Designing a minibinder against ribosome-binding factor A

The target is ribosome-binding factor A from Petrotogaceae.

Target sequence: MSEFRKKMIESEIMKLFNKSYYTLRDPELKGHMVNTNYVKLAKDKSYVDVYVSALDGDMEKIVKKLNKAQGFFRKIIAENIRMFKVPEVRFHIDQGLQASVKVHKLLDSIEYSDENKDEQDDKSDE

Starting binder sequence: SRQEAIDEAVLAYSIRFLRNVVGDNNGEVDPEELYEIARKGVKKNASPKALRRLDAWVERFKAAQ

Co-folded model of the target and the binder:
Amino acid sequence: MSEFRKKMIESEIMKLFNKSYYTLRDPELKGHMVNTNYVKLAKDKSYVDVYVSALDGDMEKIVKKLNKAQGFFRKIIAENIRMFKVPEVRFHIDQGLQASVKVHKLLDSIEYSDENKDEQDDKSDE
Amino acid sequence: SRQEAIDEAVLAYSIRFLRNVVGDNNGEVDPEELYEIARKGVKKNASPKALRRLDAWVERFKAAQ
Repeated sequence: MSEFRKKMIESEIMKLFNKSYYTLRDPELKGHMVNTNYVKLAKDKSYVDVYVSALDGDMEKIVKKLNKAQGFFRKIIAENIRMFKVPEVRFHIDQGLQASVKVHKLLDSIEYSDENKDEQDDKSDE
Repeated sequence: SRQEAIDEAVLAYSIRFLRNVVGDNNGEVDPEELYEIARKGVKKNASPKALRRLDAWVERFKAAQ
């Protein structure tokens, strides 16, 4: 498969999936701005790795829910993209983008820890 | 500052979200619903300044559609 066609398929999967998150009517997905940022189709087309993020919410729970719905997403691929075989779909947290979004969650965790600690945790305020 | 960093991250994410879901939308989802989802997310997670910046960006994005 040419690199051009591989990138075209990856782009189409990304578009189809981004749209589908809002047609599923799942409150855990819809209210958290779930978004596919990057798709990587395996060279042999046996797998497609889908990297997702959310603005808030529990990313591990979101990704677990998406992975349990693999069949639904494979059906979307089968119905909209001509391929010799329909890849298995595996959802992952986009760690780079999710780290940027998690800044306020990390800060909240630190503040909670400091609130419950002796005031002597002075040298590691940063 | 911490709040500015949060605002920038939330705003950048929300803009990327809208580009991905509105920019390639074939009319299956009402764009106004997607804009409202983003506004609610920014309001929940960032300062009112970030929300005003999102609204300004959305106006320009709509004009370019």

All structures and outcomes here are computed by a prediction model, and real binding may differ.

The first swap, Y13I in the binder's first helix, comes out far behind the starting design in the prediction. Tyr13 hydrogen-bonds to the target's Ser53 and to the backbone of Met33, Ser53 and Ala54, while resting against these residues and Leu55, Leu97 and Val101. Isoleucine keeps only Leu55 and Leu97, and the binder shifts. Its shorter side chain has no hydroxyl, which probably leaves it unable to anchor the helix.

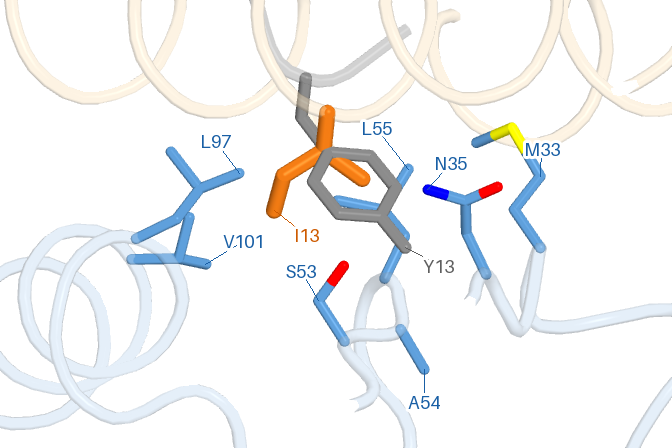
Y13I with the target's Met33, Ser53, Ala54 and Leu55, showing the old side chain in gray, the new one in orange and target residues in blue. Only one of the repeated predictions is pictured each time, with dashes for its possible hydrogen bonds; some don't hold up in repeat predictions, and the text doesn't count them.

N25L, in a binder loop, comes out level with the starting design, which remains the current lead. Asn25 only grazes the target's Lys19, whereas leucine lies against it. Elsewhere, binder Ile6 loses the target's His104 and Leu107, and binder Val21 loses Asn18, so gains and losses may cancel.

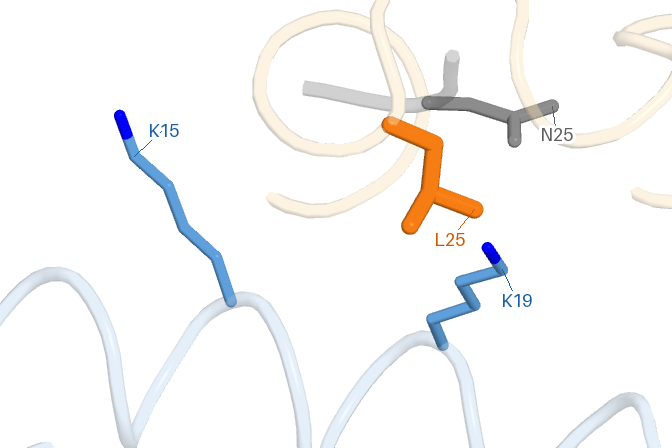
N25L with the target's Lys15 and Lys19.

In the second helix, V42A leaves predicted binding about the same. Both valine and alanine make only glancing contact with the target's Leu55, so the smaller side chain probably has little to lose at the interface.

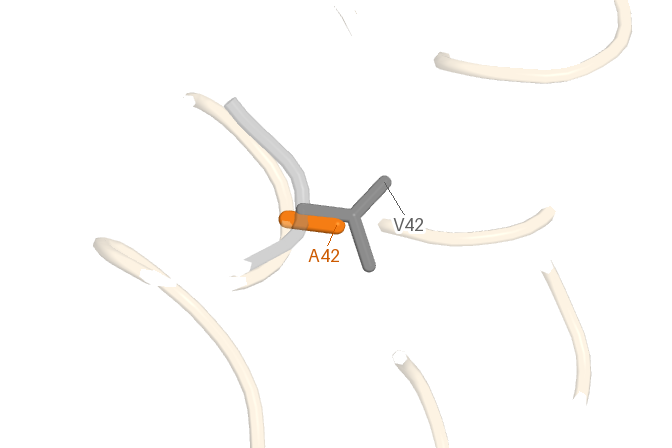
V42A, with no target residue close enough to be drawn.

The design with R16Q ties with the current lead in the prediction. Arg16, in the first helix, skims the target's Asn35, Asn37 and Leu97, and glutamine skims just the asparagines. Although the binder shifts, the positive charge seems dispensable in this design.

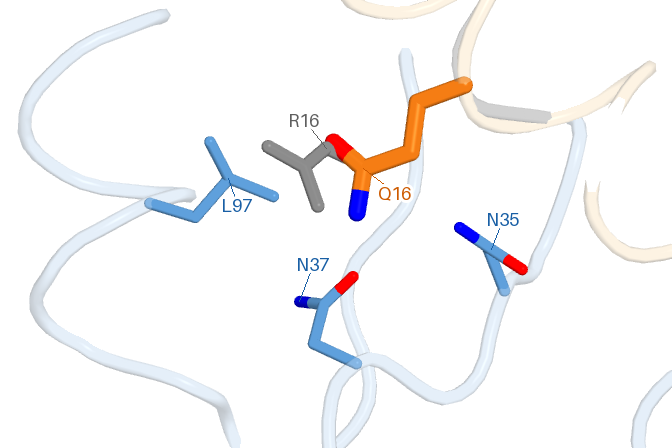
R16Q near the target's Asn35, Asn37 and Leu97, with the old binder laid onto the new pose.

Y13L is predicted to impair binding severely. Like isoleucine, leucine touches the target's Leu55 and Leu97 but gives up the tyrosine's hydrogen bonds, and the binder moves. A differently branched hydrocarbon fails in much the same way, suggesting that hydrophobic contact alone is not enough here.

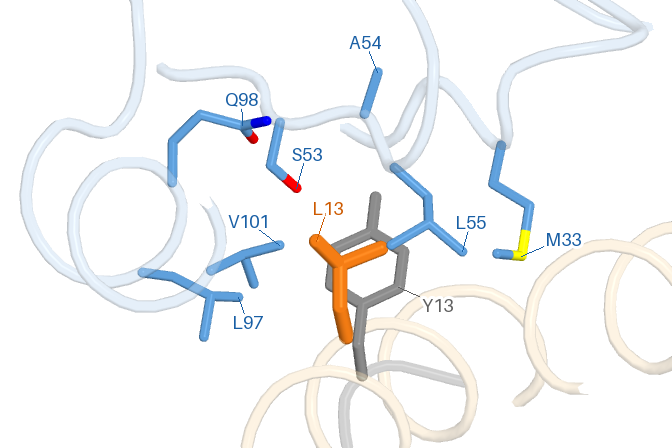
Y13L with the target's Met33, Ser53, Ala54, Leu55 and Leu97.

With V29F, the prediction hardly changes. Val29, in the binder's loop, sits against the target's Tyr22. The larger phenylalanine meets Lys19 instead, and binder Glu28 loses its salt bridge to that lysine. The loop appears to tolerate this exchange without profiting from it.

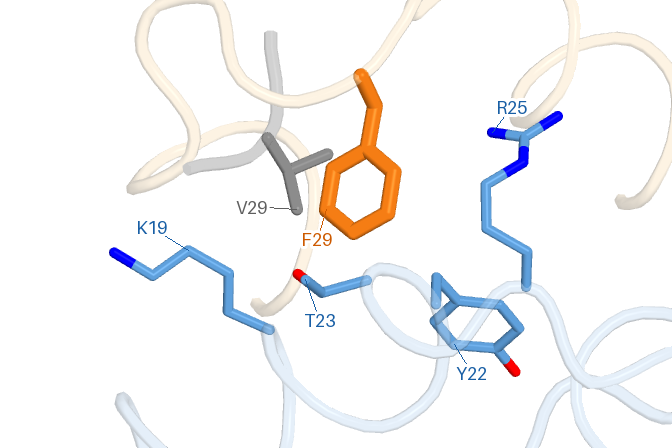
V29F with the target's Lys19 and Tyr22.

Y13T comes out far behind in the prediction. Of the tyrosine's partners on the target, threonine retains only Leu55, and the binder again changes position. Threonine does carry a hydroxyl, but presumably holds it too close to the helix to reach Ser53 and the nearby backbone.

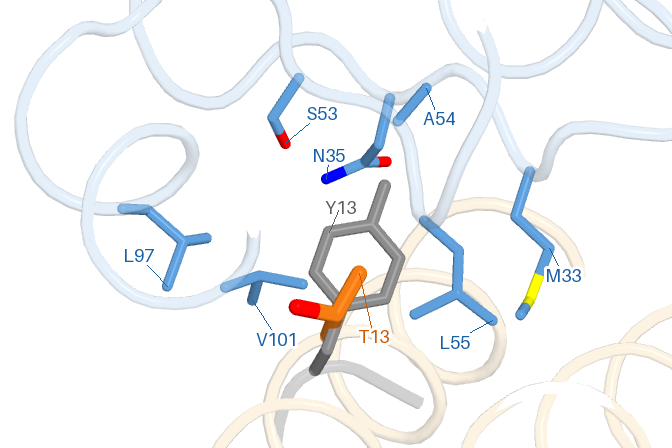
Y13T with the target's Met33, Ser53, Ala54 and Leu55.

N20H, in the first helix, has little effect on predicted binding. Asn20 both touches and hydrogen-bonds to the target's Asn35. Histidine, which can also donate or accept a hydrogen bond, keeps that link while losing the close packing. The preserved bond may be why the swap is tolerated.

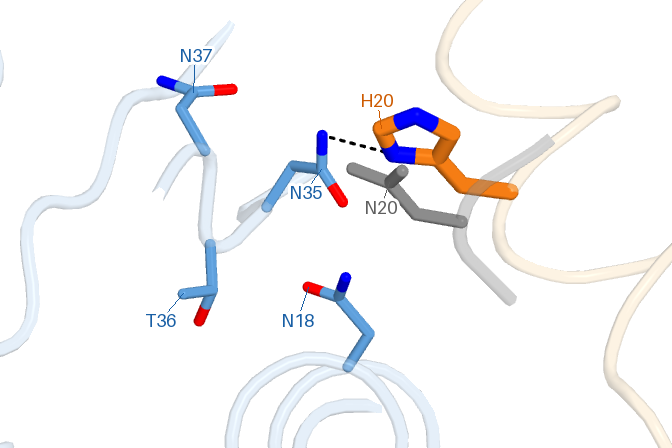
N20H with the target's Asn18, Asn35 and Asn37.

F17W is predicted to improve binding, and this design becomes the current lead. Phe17, in the first helix, lies against the target's Tyr22 and Met33. Tryptophan keeps Met33, trades Tyr22 for Asn35 and adds a hydrogen bond to the backbone of the target's Val34. Its ring NH is a donor that phenylalanine lacks, a plausible source of the gain. Contacts also change farther along the helix, where binder Arg2 picks up Glu111 and Ile6 leaves Leu107 for Lys105 and Asp108.

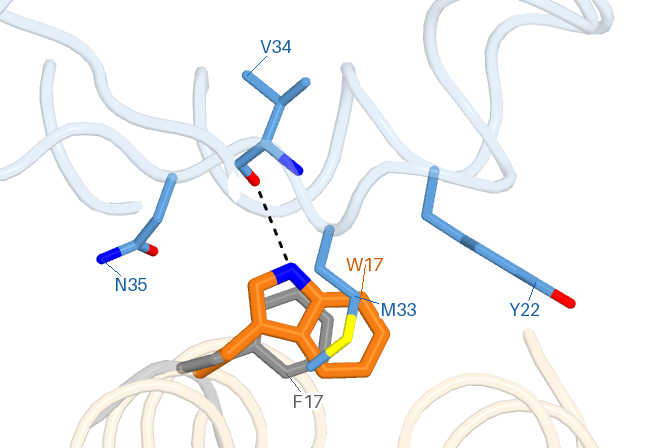
F17W with the target's Tyr22, Met33, Val34 and Asn35.

Added to this lead, R2H comes out about even in the prediction. Arg2, at the start of the first helix, touches the target's Leu107 and forms a salt bridge with Glu111. Histidine keeps Leu107, adds Asp108 and hydrogen-bonds to Glu111, apparently an adequate substitute for the charge pair.

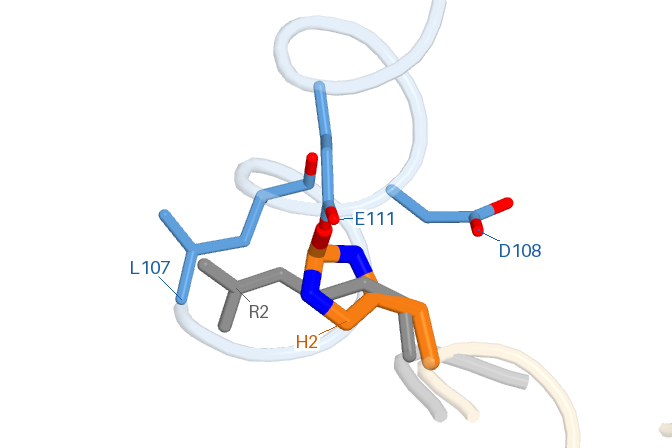
R2H with the target's Leu107, Asp108 and Glu111.

For A38F, in the second helix, the prediction is a large impairment of binding. Neither residue does more than brush the target's Met33, while the distant binder Arg2 loses its hold on Glu111. The local contacts do not explain so large an effect, though the bulky ring may crowd the binder's own helices.

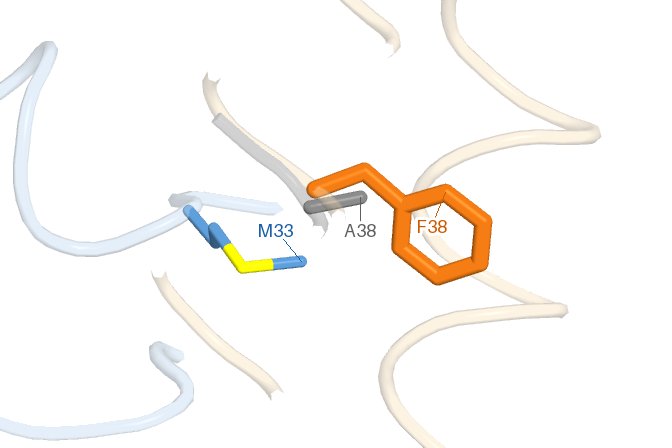
A38F with the target's Met33.

S14T neither improves nor impairs predicted binding appreciably. Ser14, in the first helix, sits at the margin of the target's Met33 and Leu55, and threonine, with its extra methyl group, makes firmer contact with Met33. Losing binder Arg2's salt bridge to Glu111 and Arg16's contact with Asn37 may offset this.

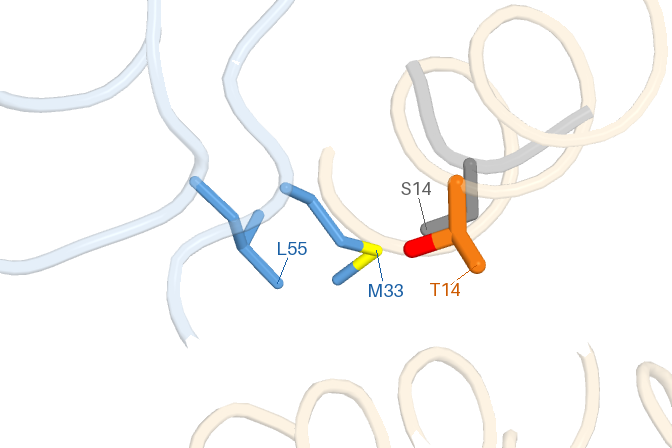
S14T with the target's Met33 and Leu55.

Y13I, now made alongside Trp17, comes out far behind the current lead in the prediction. Isoleucine again keeps the target's Leu55 and Leu97 while losing the hydrogen bonds to Met33, Ser53 and Ala54. The tryptophan's backbone bond seems unable to make up for them.

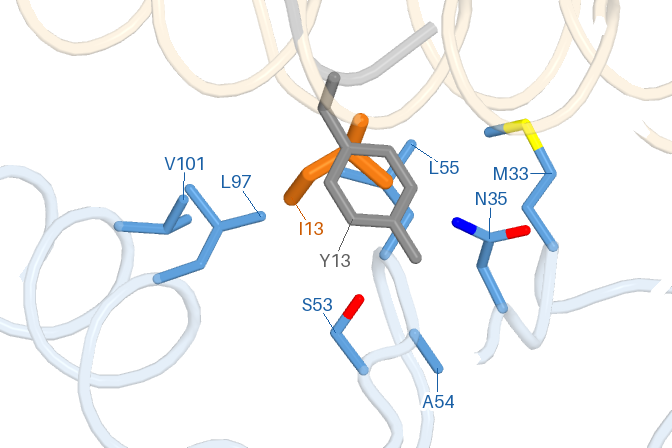
Y13I in the Trp17 design, with the target's Met33, Ser53, Ala54 and Leu55.

The design with L34V comes out ahead in the prediction and takes over as the current lead, carrying F17W with it. At this position in the binder's second helix, both leucine and valine touch the target's Tyr22. After the swap, binder Val21 also meets Tyr22 and Asn45 lies against Asp56, although Arg16 loses Asn37. The shorter side chain may let the binder settle more snugly around the tyrosine.

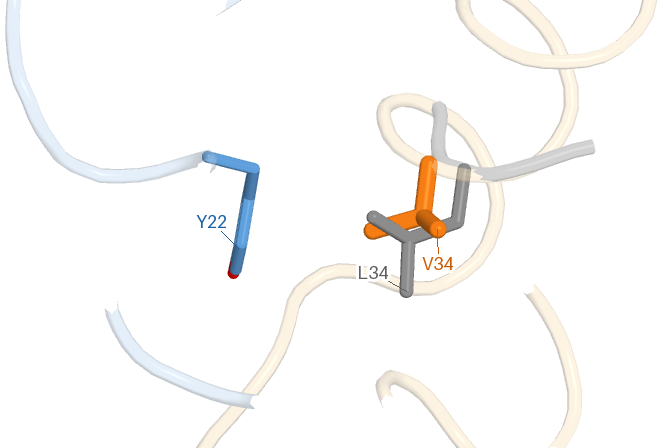
L34V with the target's Tyr22.

I15R, in the first helix, is predicted to improve binding and joins F17W and L34V in the current lead. Neither isoleucine nor arginine makes a lasting contact with the target, and the gain elsewhere is that binder Glu28 rests against Lys19. These contacts leave the improvement largely unexplained, so the effect may be indirect.

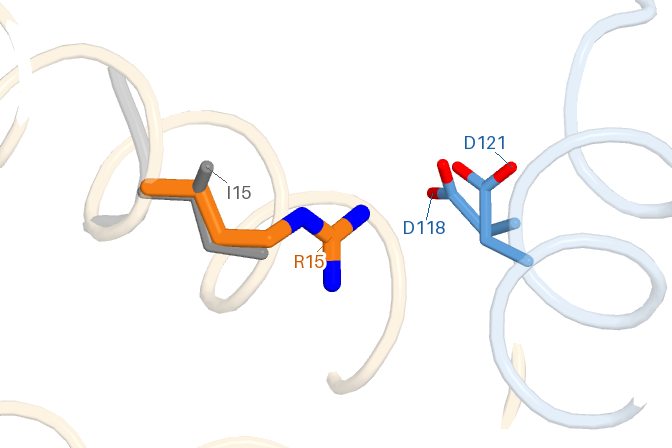
I15R with the target's Asp118 and Asp121, the old binder laid onto the new pose.

V21W puts the design far behind in the prediction. Val21, late in the first helix, touches the target's Tyr22 and hydrogen-bonds through its backbone to Lys19. Tryptophan keeps Tyr22, but that bond disappears, as do binder Gly23's backbone bond to Lys19 and Asn45's contact with Leu55. A new hydrogen bond from binder Glu33 to Tyr22 does not compensate. The large ring probably displaces backbone that needs to stay close to the target.

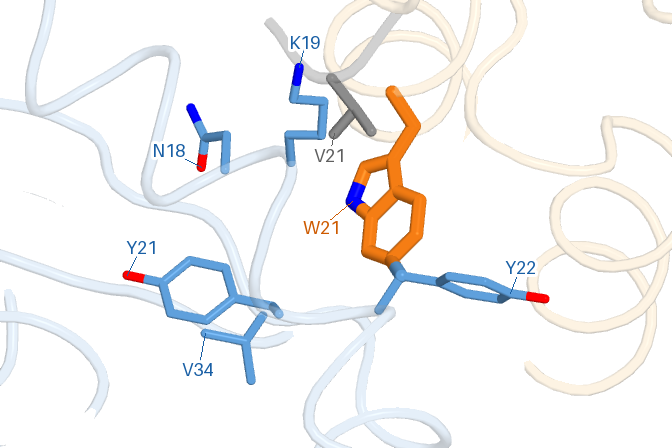
V21W with the target's Asn18, Lys19 and Tyr22.

E28K comes out on a par with the current lead in the prediction and is not kept. Glu28, in the binder's loop, forms a salt bridge with the target's Lys19, whereas lysine leaves that partner and only grazes Tyr22 and Asn80. Since reversing the charge changes so little, this salt bridge probably contributes little.

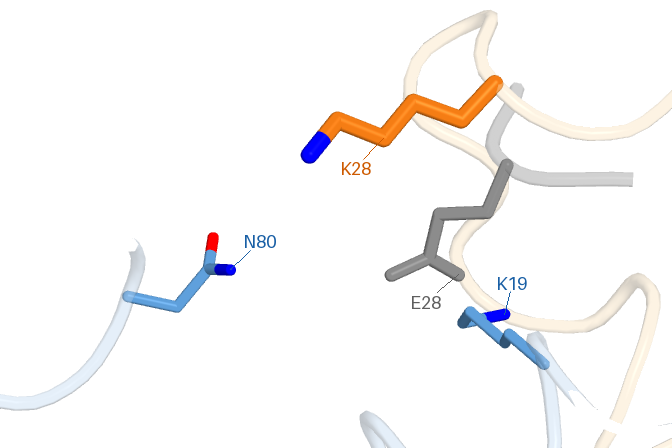
E28K with the target's Lys19 and Asn80.

The best design overall is F17W+L34V+I15R. It comes out far ahead of the starting design in the prediction, with a confidently modelled interface.

Final binder sequence: SRQEAIDEAVLAYSRRWLRNVVGDNNGEVDPEEVYEIARKGVKKNASPKALRRLDAWVERFKAAQ

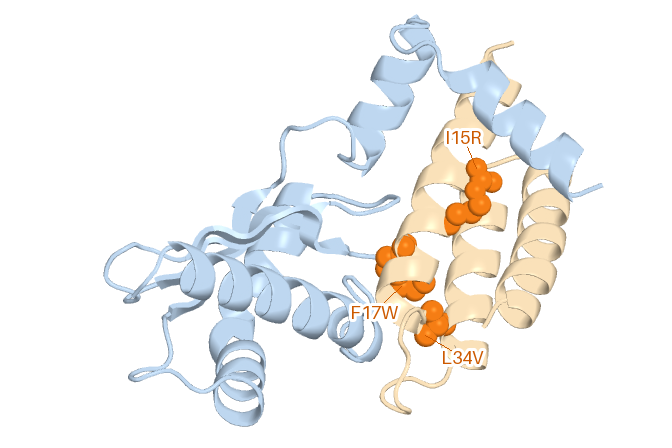
The final complex, with the target in pale blue, the binder in pale orange and the side chains that differ from the start as orange spheres.

Against this target, the predictions favor aromatic side chains that can both pack and hydrogen-bond to the target's backbone. Binder Tyr13 is the clearest case, reaching Met33, Ser53 and Ala54 while lying against Leu55. Position 17 does better with tryptophan, which bonds to the target's Val34, than with phenylalanine. Around the target's Tyr22, the predictions favor compact hydrophobic residues, with valine at binder positions 21 and 34 and Val29 and Ile37 completing the patch. The backbone of binder Val21 and Gly23 appears to need a close approach to Lys19. Arginine is favored over isoleucine at position 15, for unclear reasons.

Polar contacts surround this core in the final model. Binder Asn20 bonds to the target's Asn35, Arg16 to Asn37, and Lys44 and Asn45 to Asp56, although the last two binder positions were never varied. The swaps tried at positions 2, 14, 16, 20, 25, 28, 29 and 42 make little predicted difference, which suggests some freedom there. What the predictions disfavor most is replacing Tyr13 with a shorter, nonaromatic side chain or putting a bulky ring at position 21 or 38.